The starting design is a nanobody modelled against a type II toxin-antitoxin toxin of the RelE/ParE family from Coriobacteriales, or possibly one domain of it.

Target: MAYSIQQTQGFSDQLEDTVDYILTTLHSPQAARSLLDAYEQTLRLIKQSPTWLPVDQAASARFDTVIYKVSVRSYLLRYWVDEASSTVHLISFRHQSRDYTTFMDHDAADEN

Starting nanobody: EVQLVESGGGLVQAGGSLRLSCVASGIISDDNFVAWYRQPPGNERDWVATIWGDLRFRADSVKGRFTVSRDNAKNTLYLQMNSLEPEDTATYYCWDFDNDIWGQGTLVTVSS

The predicted pose of the binder on its target:
């Protein structure tokens, strides 16, 4: 069974902000390329076996749904899986040192 | 071997629109990291927008005004520039990171 990938607006904005920071502030197209390679590889892994990756236990308990997390270089990618539609919903892309409260209060409640 | 040729630059009044094209002479796959950069007179090249597979990224300074796209059948990338401002005046370059190839550039002049 093949899973499709959907991105929330919050996820898309966070990824775009990340790439902008790397290219505009850090002036490092190599780092941007490396991140995007890792991101694409991670998406392929998620599509193969979305429920085999680590669970964010605190987020899952708070929102009463299984939320997964996986590292992409220095960033955490969070998602949940809609088995009824075979869809993976990407909801957060934030640097590992970011405030966890920001994810809990903002990304999980993102309206798009 | 890939060669890149930009076109579509010119003189436009503030508030106007232009569409730049970057035609590649070789095959560009969806995995290629291709970007638009611009160099204002007397300044360094600044990143403007990148396309990577289905993902599009733009610098904060052009969000909401510029859109990047690709036509794989024509080996062409586009930069649609709307609501142009005098600060957008620059020579615009297309860059293929994977082959480290720059185009010759196309001049955009935005008059007030």
């Amino acid at each position: 069974m093949a899973y499709s990938i959907q991105q929330t607006q919050g996820f898309s904005d966070q990824l775009e902000d990340t790439v902008d920071y790397i290219l505009t502030t850090l002036h490092s197209p190599q780092a941007a390329r490396s991140l995007l390679d890792a991101y694409e590889q991670t998406l392929r892994l998620i599509k193969q076996s979305p429920t085999w990756l680590p669970v964010d236990q605190a987020a899952s308990a708070r929102f009463d749904t299984v939320i997964y997390k996986v590292s992409v270089r220095s960033y955490l990618l969070r998602y949940w899986v809609d088995e009824a539609s075979s869809t993976v919903h990407l909801i957060s892309f934030r640097h590992q040192s970011r405030d966890y409260t920001t994810f809990m209060d903002h990304d999980a409640a993102d309206e798009n | 071997e890939v060669q890149l040729v930009e076109s579509g630059g010119g003189l436009v009044q503030a508030g106007g629109s232009l569409r730049l094209s970057c035609v590649a002479s070789g095959i560009i796959s969806d995995d290629n990291f291709v970007a638009w950069y611009r160099q204002p007179p007397g300044n360094e090249r600044d990143w403007v927008a990148t396309i990577w597979g289905d993902l599009r990224f733009r610098a904060d300074s052009v969000k909401g005004r510029f859109t990047v796209s690709r036509d794989n059948a024509k080996n062409t990338l586009y930069l649609q520039m709307n609501s142009l401002e005098p600060e957008d005046t620059a020579t615009y370059y297309c860059w293929d990171f994977d082959n480290d190839i720059w185009g010759q550039g196309t001049l955009v002049t935005v008059s007030s």

Residues are numbered sequentially along each chain, without an antibody numbering scheme. The nanobody lies against a helical face of the toxin. Its CDR2 residues W52, L55 and F57 cover a stretch from target L15 to E40, while framework W47 rests on target V19, D20 and L23. Binder F33, W95, F97 and D98 gather around target P29 to R33.

Every structure and outcome here comes from computation, and no binding has been measured. Each candidate mutates the parent sequence, meaning the best nanobody so far, and is compared with it.

## Candidate 1

Q: Binder L55, in CDR2, packs against target Y39. What does L55E do?

A: Predicted binding is far weaker, and no reliable pose emerges. A charged carboxylate is probably a poor substitute for leucine against an aromatic ring, especially with acidic target E40 next door.

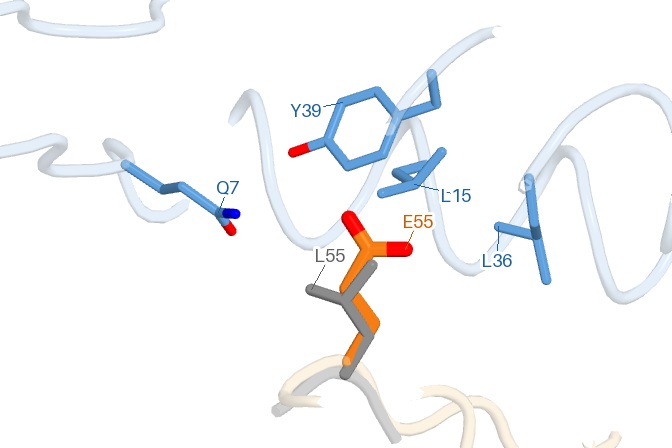
L55E is overlaid on the parent's pose near target L15, L36 and Y39, with the old side chain gray, the new one orange and target residues blue. Dashes in these pictures mark polar contacts in a single prediction; the text follows the consensus of the predictions, so the two can differ.

## Candidate 2

Q: In CDR1, D31 makes a backbone hydrogen bond to target R33 and lies near the like charge of target E40. How does D31E compare?

A: It scores about level with the parent sequence, which stays. E31 only grazes target R33, so losing the hydrogen bond may be offset by escaping the repulsion.

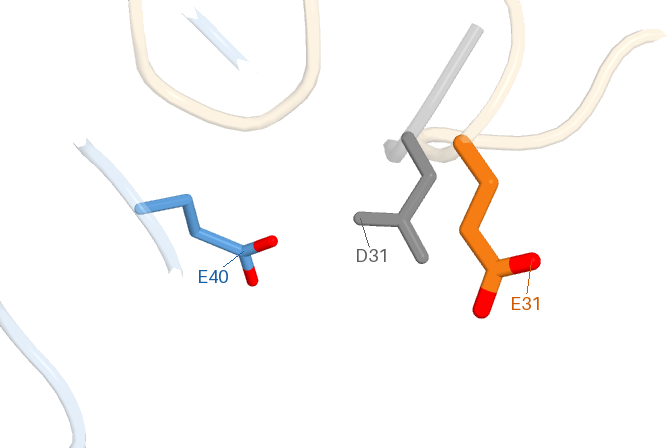
D31E is shown with target E40.

## Candidate 3

Q: Binder F33 packs on target A32, R33 and L36, L55 on target Y39, and F97 on target P29, Q30 and R33. What follows from F33T, L55N and F97Y together?

A: The candidate is expected to be a much weaker binder and has no dependable pose. All the replacements are more polar, which may undermine nonpolar packing, but their effects cannot be separated.

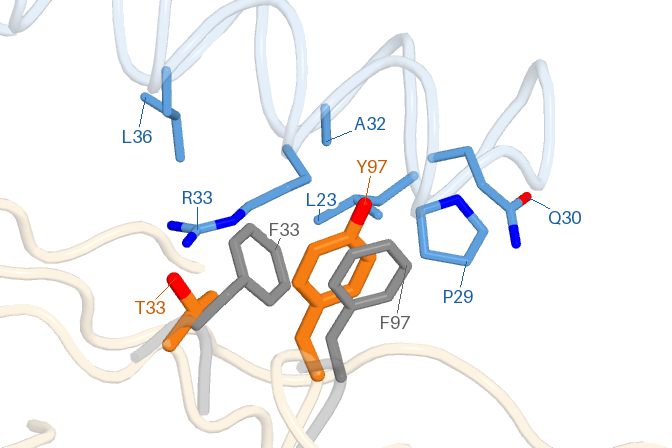
F97Y and F33T are overlaid on the parent's pose near target P29, Q30, A32, R33 and L36.

## Candidate 4

Q: Besides F33 on target A32, R33 and L36, binder F57 covers target L15, E16, V19 and L36, and W95 meets target P29. How do F33G, F57M and W95F fare?

A: This combination scores far below the parent sequence, with no trustworthy placement. Removing or shrinking these rings plausibly leaves too little surface against the target, though no single mutation can be blamed.

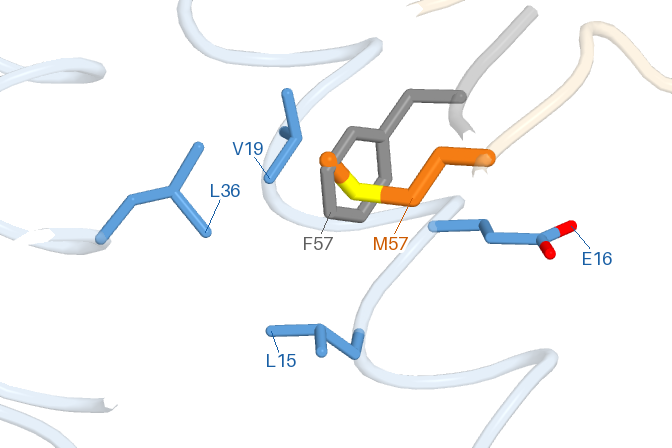
F57M is shown with target L15, E16, V19 and L36.

## Candidate 5

Q: G53, in CDR2, has no lasting contact with the target. What is the effect of G53L?

A: The nanobody is predicted to bind more tightly, and G53L is carried forward. L53 packs against target E40, probably using the nonpolar stem of the glutamate, a surface that glycine has no side chain to reach.

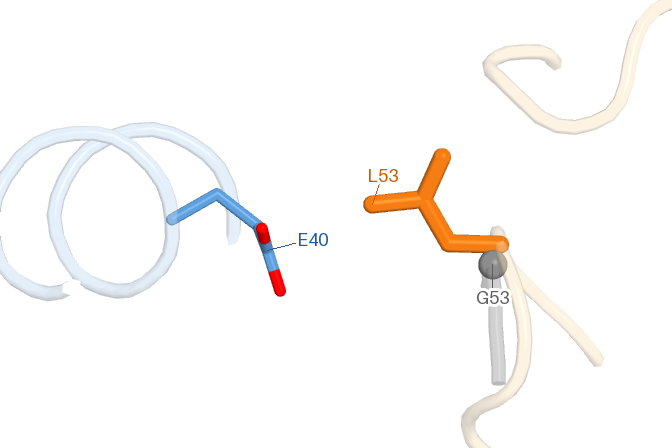
G53L is shown with target E40.

## Candidate 6

Q: Binder S29, in CDR1, makes no steady target contact. What happens with S29T?

A: Predicted binding is essentially unchanged, so the parent sequence stays. T29 also stays clear of the target, leaving its extra methyl group little to do.

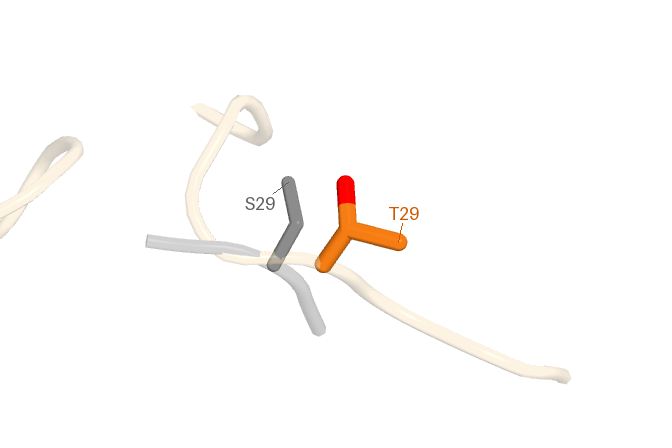
S29T is shown, with no target residue near enough to draw.

## Candidate 7

Q: Binder A59 brushes target D20 and T24, F97 packs on target P29, Q30 and R33, and D98 forms a salt bridge with that arginine. What comes of A59Y, F97W and D98Y?

A: A far weaker binder is expected, and its pose is uncertain. The larger rings may crowd the interface, and tyrosine cannot form the salt bridge. Either could contribute.

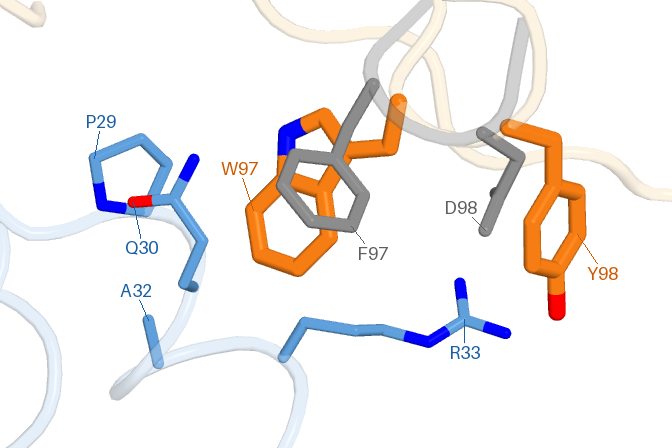
F97W and D98Y are overlaid on the parent's pose near target P29, Q30, A32 and R33.

## Candidate 8

Q: D98, in CDR3, pairs with the positive charge of target R33. How does D98N alone perform?

A: It is predicted to bind much more weakly, without settling into a reliable pose. Asparagine has nearly the shape of aspartate but is neutral, which suggests that the negative charge matters here.

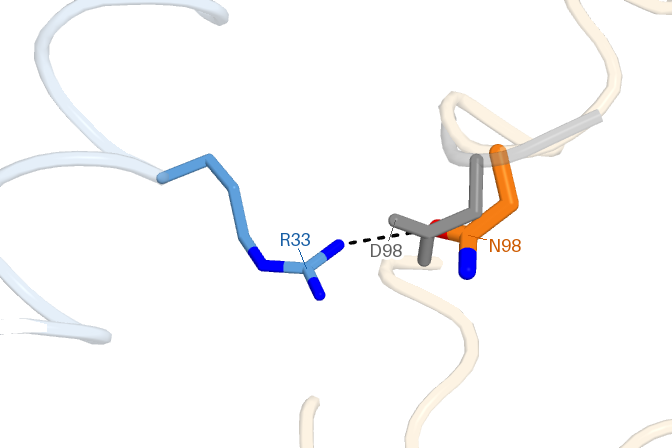
D98N is shown with target R33.

## Candidate 9

Q: Binder D98 is salt-bridged to target R33. What does D98E do?

A: Predicted binding is stronger, and D98E joins the parent sequence. E98 keeps the salt bridge, and its longer reach may give a more comfortable geometry. Elsewhere, binder L55 gains packing on target E40, although binder D54 comes near that like charge and binder K63 loses a salt bridge with target D17.

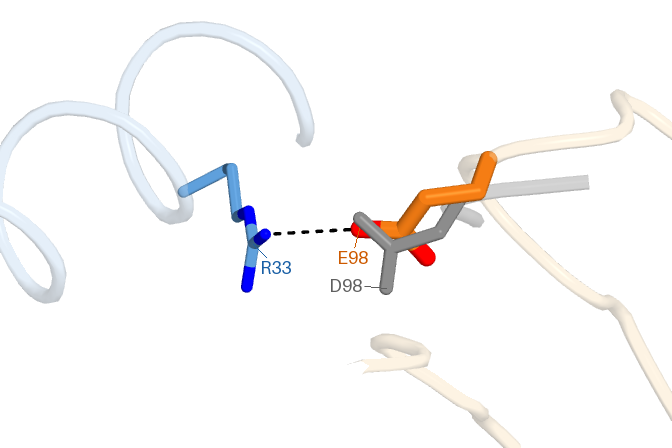
D98E is shown with target R33.

## Candidate 10

Q: Binder W52 now packs on target R33, L36, D37 and E40, while S29 has no steady contact. How do S29T and W52Y fare together?

A: The pair scores above the parent sequence, and both are kept. Y52 still packs on target R33, L36 and D37, gives up E40, and adds hydrogen bonds to R33 and D37. Binder F33 gains contact with target A32, and binder L55 with target L36.

T29 remains out of contact and made little difference alone in an earlier parent. The likelier cause is therefore tyrosine, whose ring and hydroxyl suit a patch mixing nonpolar and charged groups.

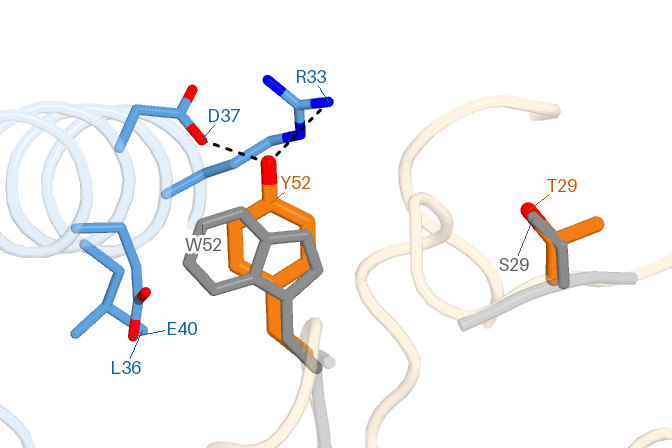
W52Y and S29T are shown with target R33, L36, D37 and E40.

## Candidate 11

Q: F57, in CDR2, lies across target L15, E16, V19 and L36. What is the result of F57N?

A: The candidate is expected to be a far weaker binder, and no convincing pose is found. A small polar amide probably cannot cover this largely hydrophobic patch as a phenyl ring does.

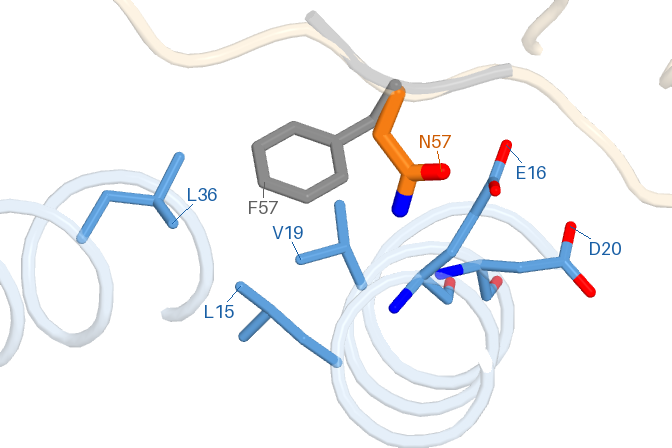
F57N is overlaid on the parent's pose near target L15, E16, V19, D20 and L36.

## Candidate 12

Q: Binder F97 packs on target P29, Q30 and R33, whereas V34 in CDR1 and D100 in CDR3 have no steady contact. What do V34L, F97L and D100N do?

A: Together they are predicted to bind more tightly, and all are carried forward. L97 retains target Q30 and R33 but leaves P29, and binder K63 loses its packing on target E16. L34 and N100 stay off the target. These contacts do not explain the gain, and no mutation can take sole credit.

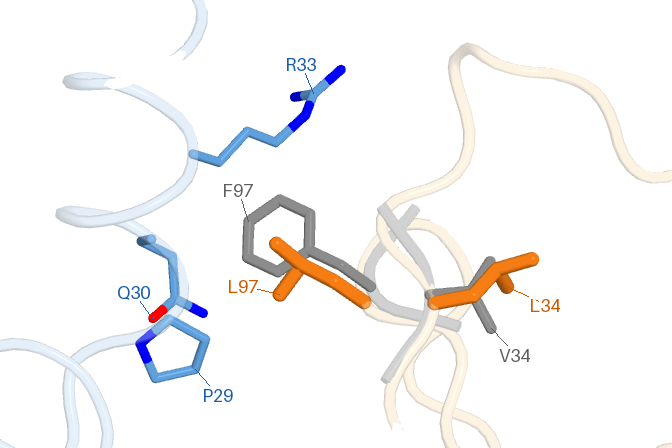
F97L and V34L are shown with target P29, Q30 and R33.

## Candidate 13

Q: R56 sits in CDR2 with no persistent target contact. How does R56T compare?

A: The score is much the same, and the mutation is not adopted. T56 makes no steady contact either, so this side chain seems to contribute little despite lying between interface residues.

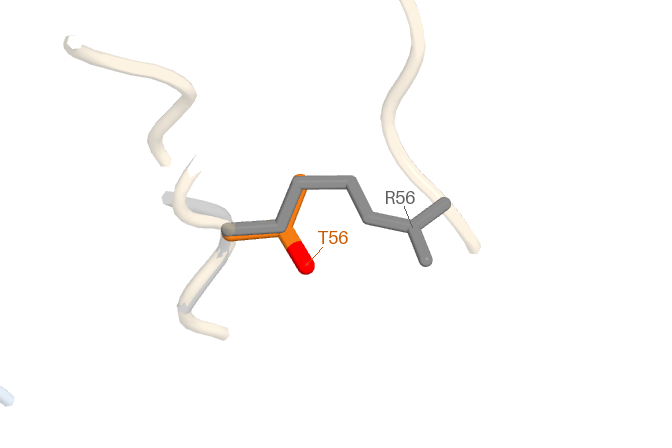
R56T is shown, with no target residue close enough to include.

## Candidate 14

Q: Binder F57 still covers target L15, E16, V19 and L36. What happens with F57T?

A: Predicted binding is much weaker. T57 reaches target E16 and V19 but loses L15 and L36, and binder D60 comes near the like charge of target D20. As with asparagine, the side chain appears too small and polar to span the patch.

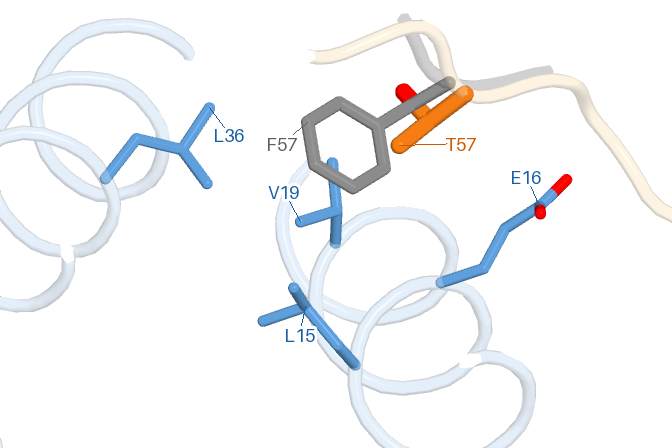
F57T is shown with target L15, E16, V19 and L36.

## Candidate 15

Q: Binder L53 packs on target E40, L97 packs on target Q30 and R33, and R56 has no steady contact. What follows from L53G, R56T and L97H?

A: This candidate scores far below the parent sequence. G53 loses target E40, H97 trades target Q30 and R33 for P29, and T56 stays out of contact. Since R56T alone changes little, the lost packing at 53, 97 or both is the likely cause.

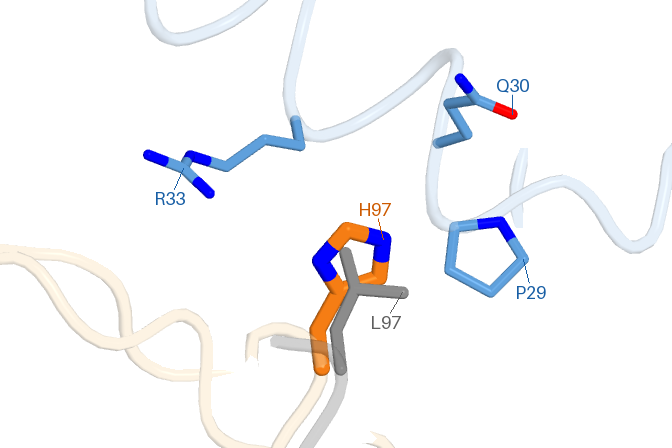
L97H is shown with target P29, Q30 and R33.

## Candidate 16

Q: Binder F33 now rests on target L23, A32 and R33, and F57 on target L15, E16, V19 and L36. How do F33D and F57I perform?

A: The nanobody is predicted to bind far more weakly, with no dependable pose. Aspartate brings charge to a mostly nonpolar contact, and isoleucine lacks the breadth of a ring. Either or both may be responsible.

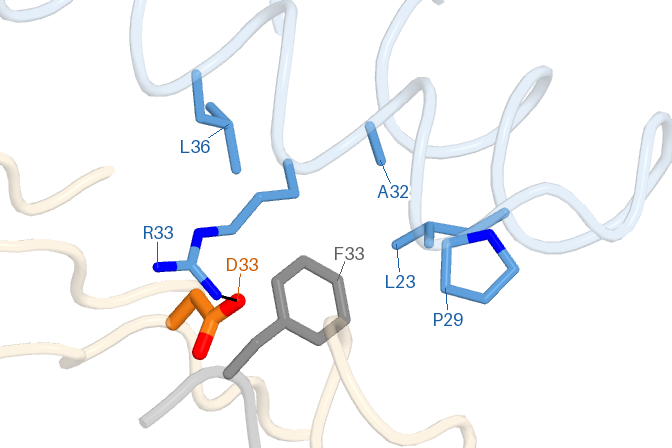
F33D is shown with target L23, P29, A32, R33 and L36.

## Candidate 17

Q: Binder D31 now only grazes target R33. What is the effect of D31W?

A: A much weaker binder is expected. W31 finds no steady contact. Binder F33 loses target L23 and binder L55 loses target L36 and E40, while binder Y52 picks up target E40 and binder K63 target E16. The bulky ring, or the loss of an acid that glutamate preserved, may shift the fit indirectly.

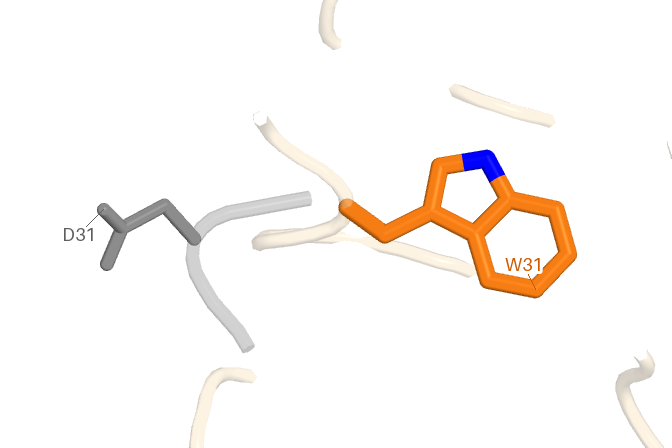
D31W is shown with the parent overlaid on the new pose and no target residue near enough to draw.

## Candidate 18

Q: Neither binder R56 nor N99, in CDR3, touches the target steadily. What do R56T and N99R do together?

A: Predicted binding is about the same, and the parent sequence stays. Neither new side chain engages the target, and binder L55 loses its contact with target L36 at little apparent cost.

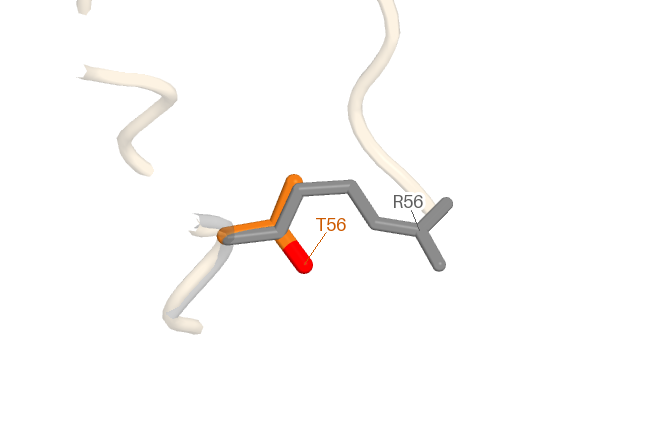
R56T is shown, with no target residue within drawing range.

## What the predictions favor

The best design overall is candidate 12, which carries S29T, V34L, W52Y, G53L, F97L, D98E and D100N. It scores far above the starting design, and its interface is modelled with confidence.

Final nanobody: EVQLVESGGGLVQAGGSLRLSCVASGIITDDNFLAWYRQPPGNERDWVATIYLDLRFRADSVKGRFTVSRDNAKNTLYLQMNSLEPEDTATYYCWDLENNIWGQGTLVTVSS

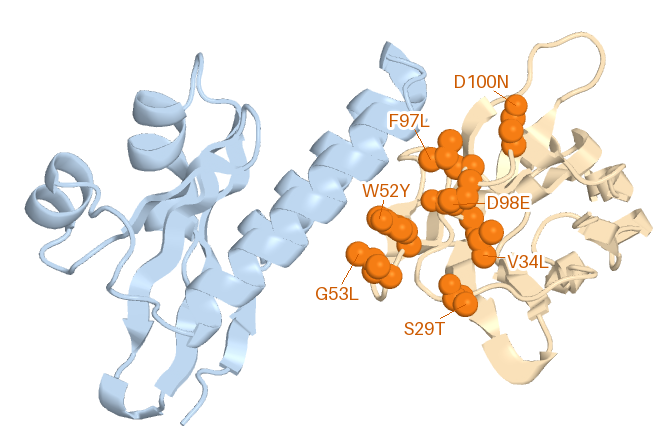
The final complex shows the target in pale blue, the binder in pale orange and side chains that differ from the start as orange spheres.

The predictions favor broad nonpolar cover on this helical face. Binder position 57 suits phenylalanine over target L15, V19 and L36, and leucines at 53 and 55 suit the area around target Y39 and E40. Binder F33, W47, W95 and L97 extend the packing over target L23 and P29 to R33, although their individual roles are not isolated.

Target R33 is the polar focus. It favors an acid at binder 98, preferably glutamate, and apparently tyrosine at 52, which also hydrogen-bonds to target D37. In the framework, binder D60 makes a backbone hydrogen bond to target D20, and binder K63 pairs with target D13.

Binder positions 29, 56 and 99 tolerate the changes tried. The predictions argue against small polar residues at 57, an acid at 55, a neutral residue at 98, tryptophan at 31, and stripping away several packing side chains at once.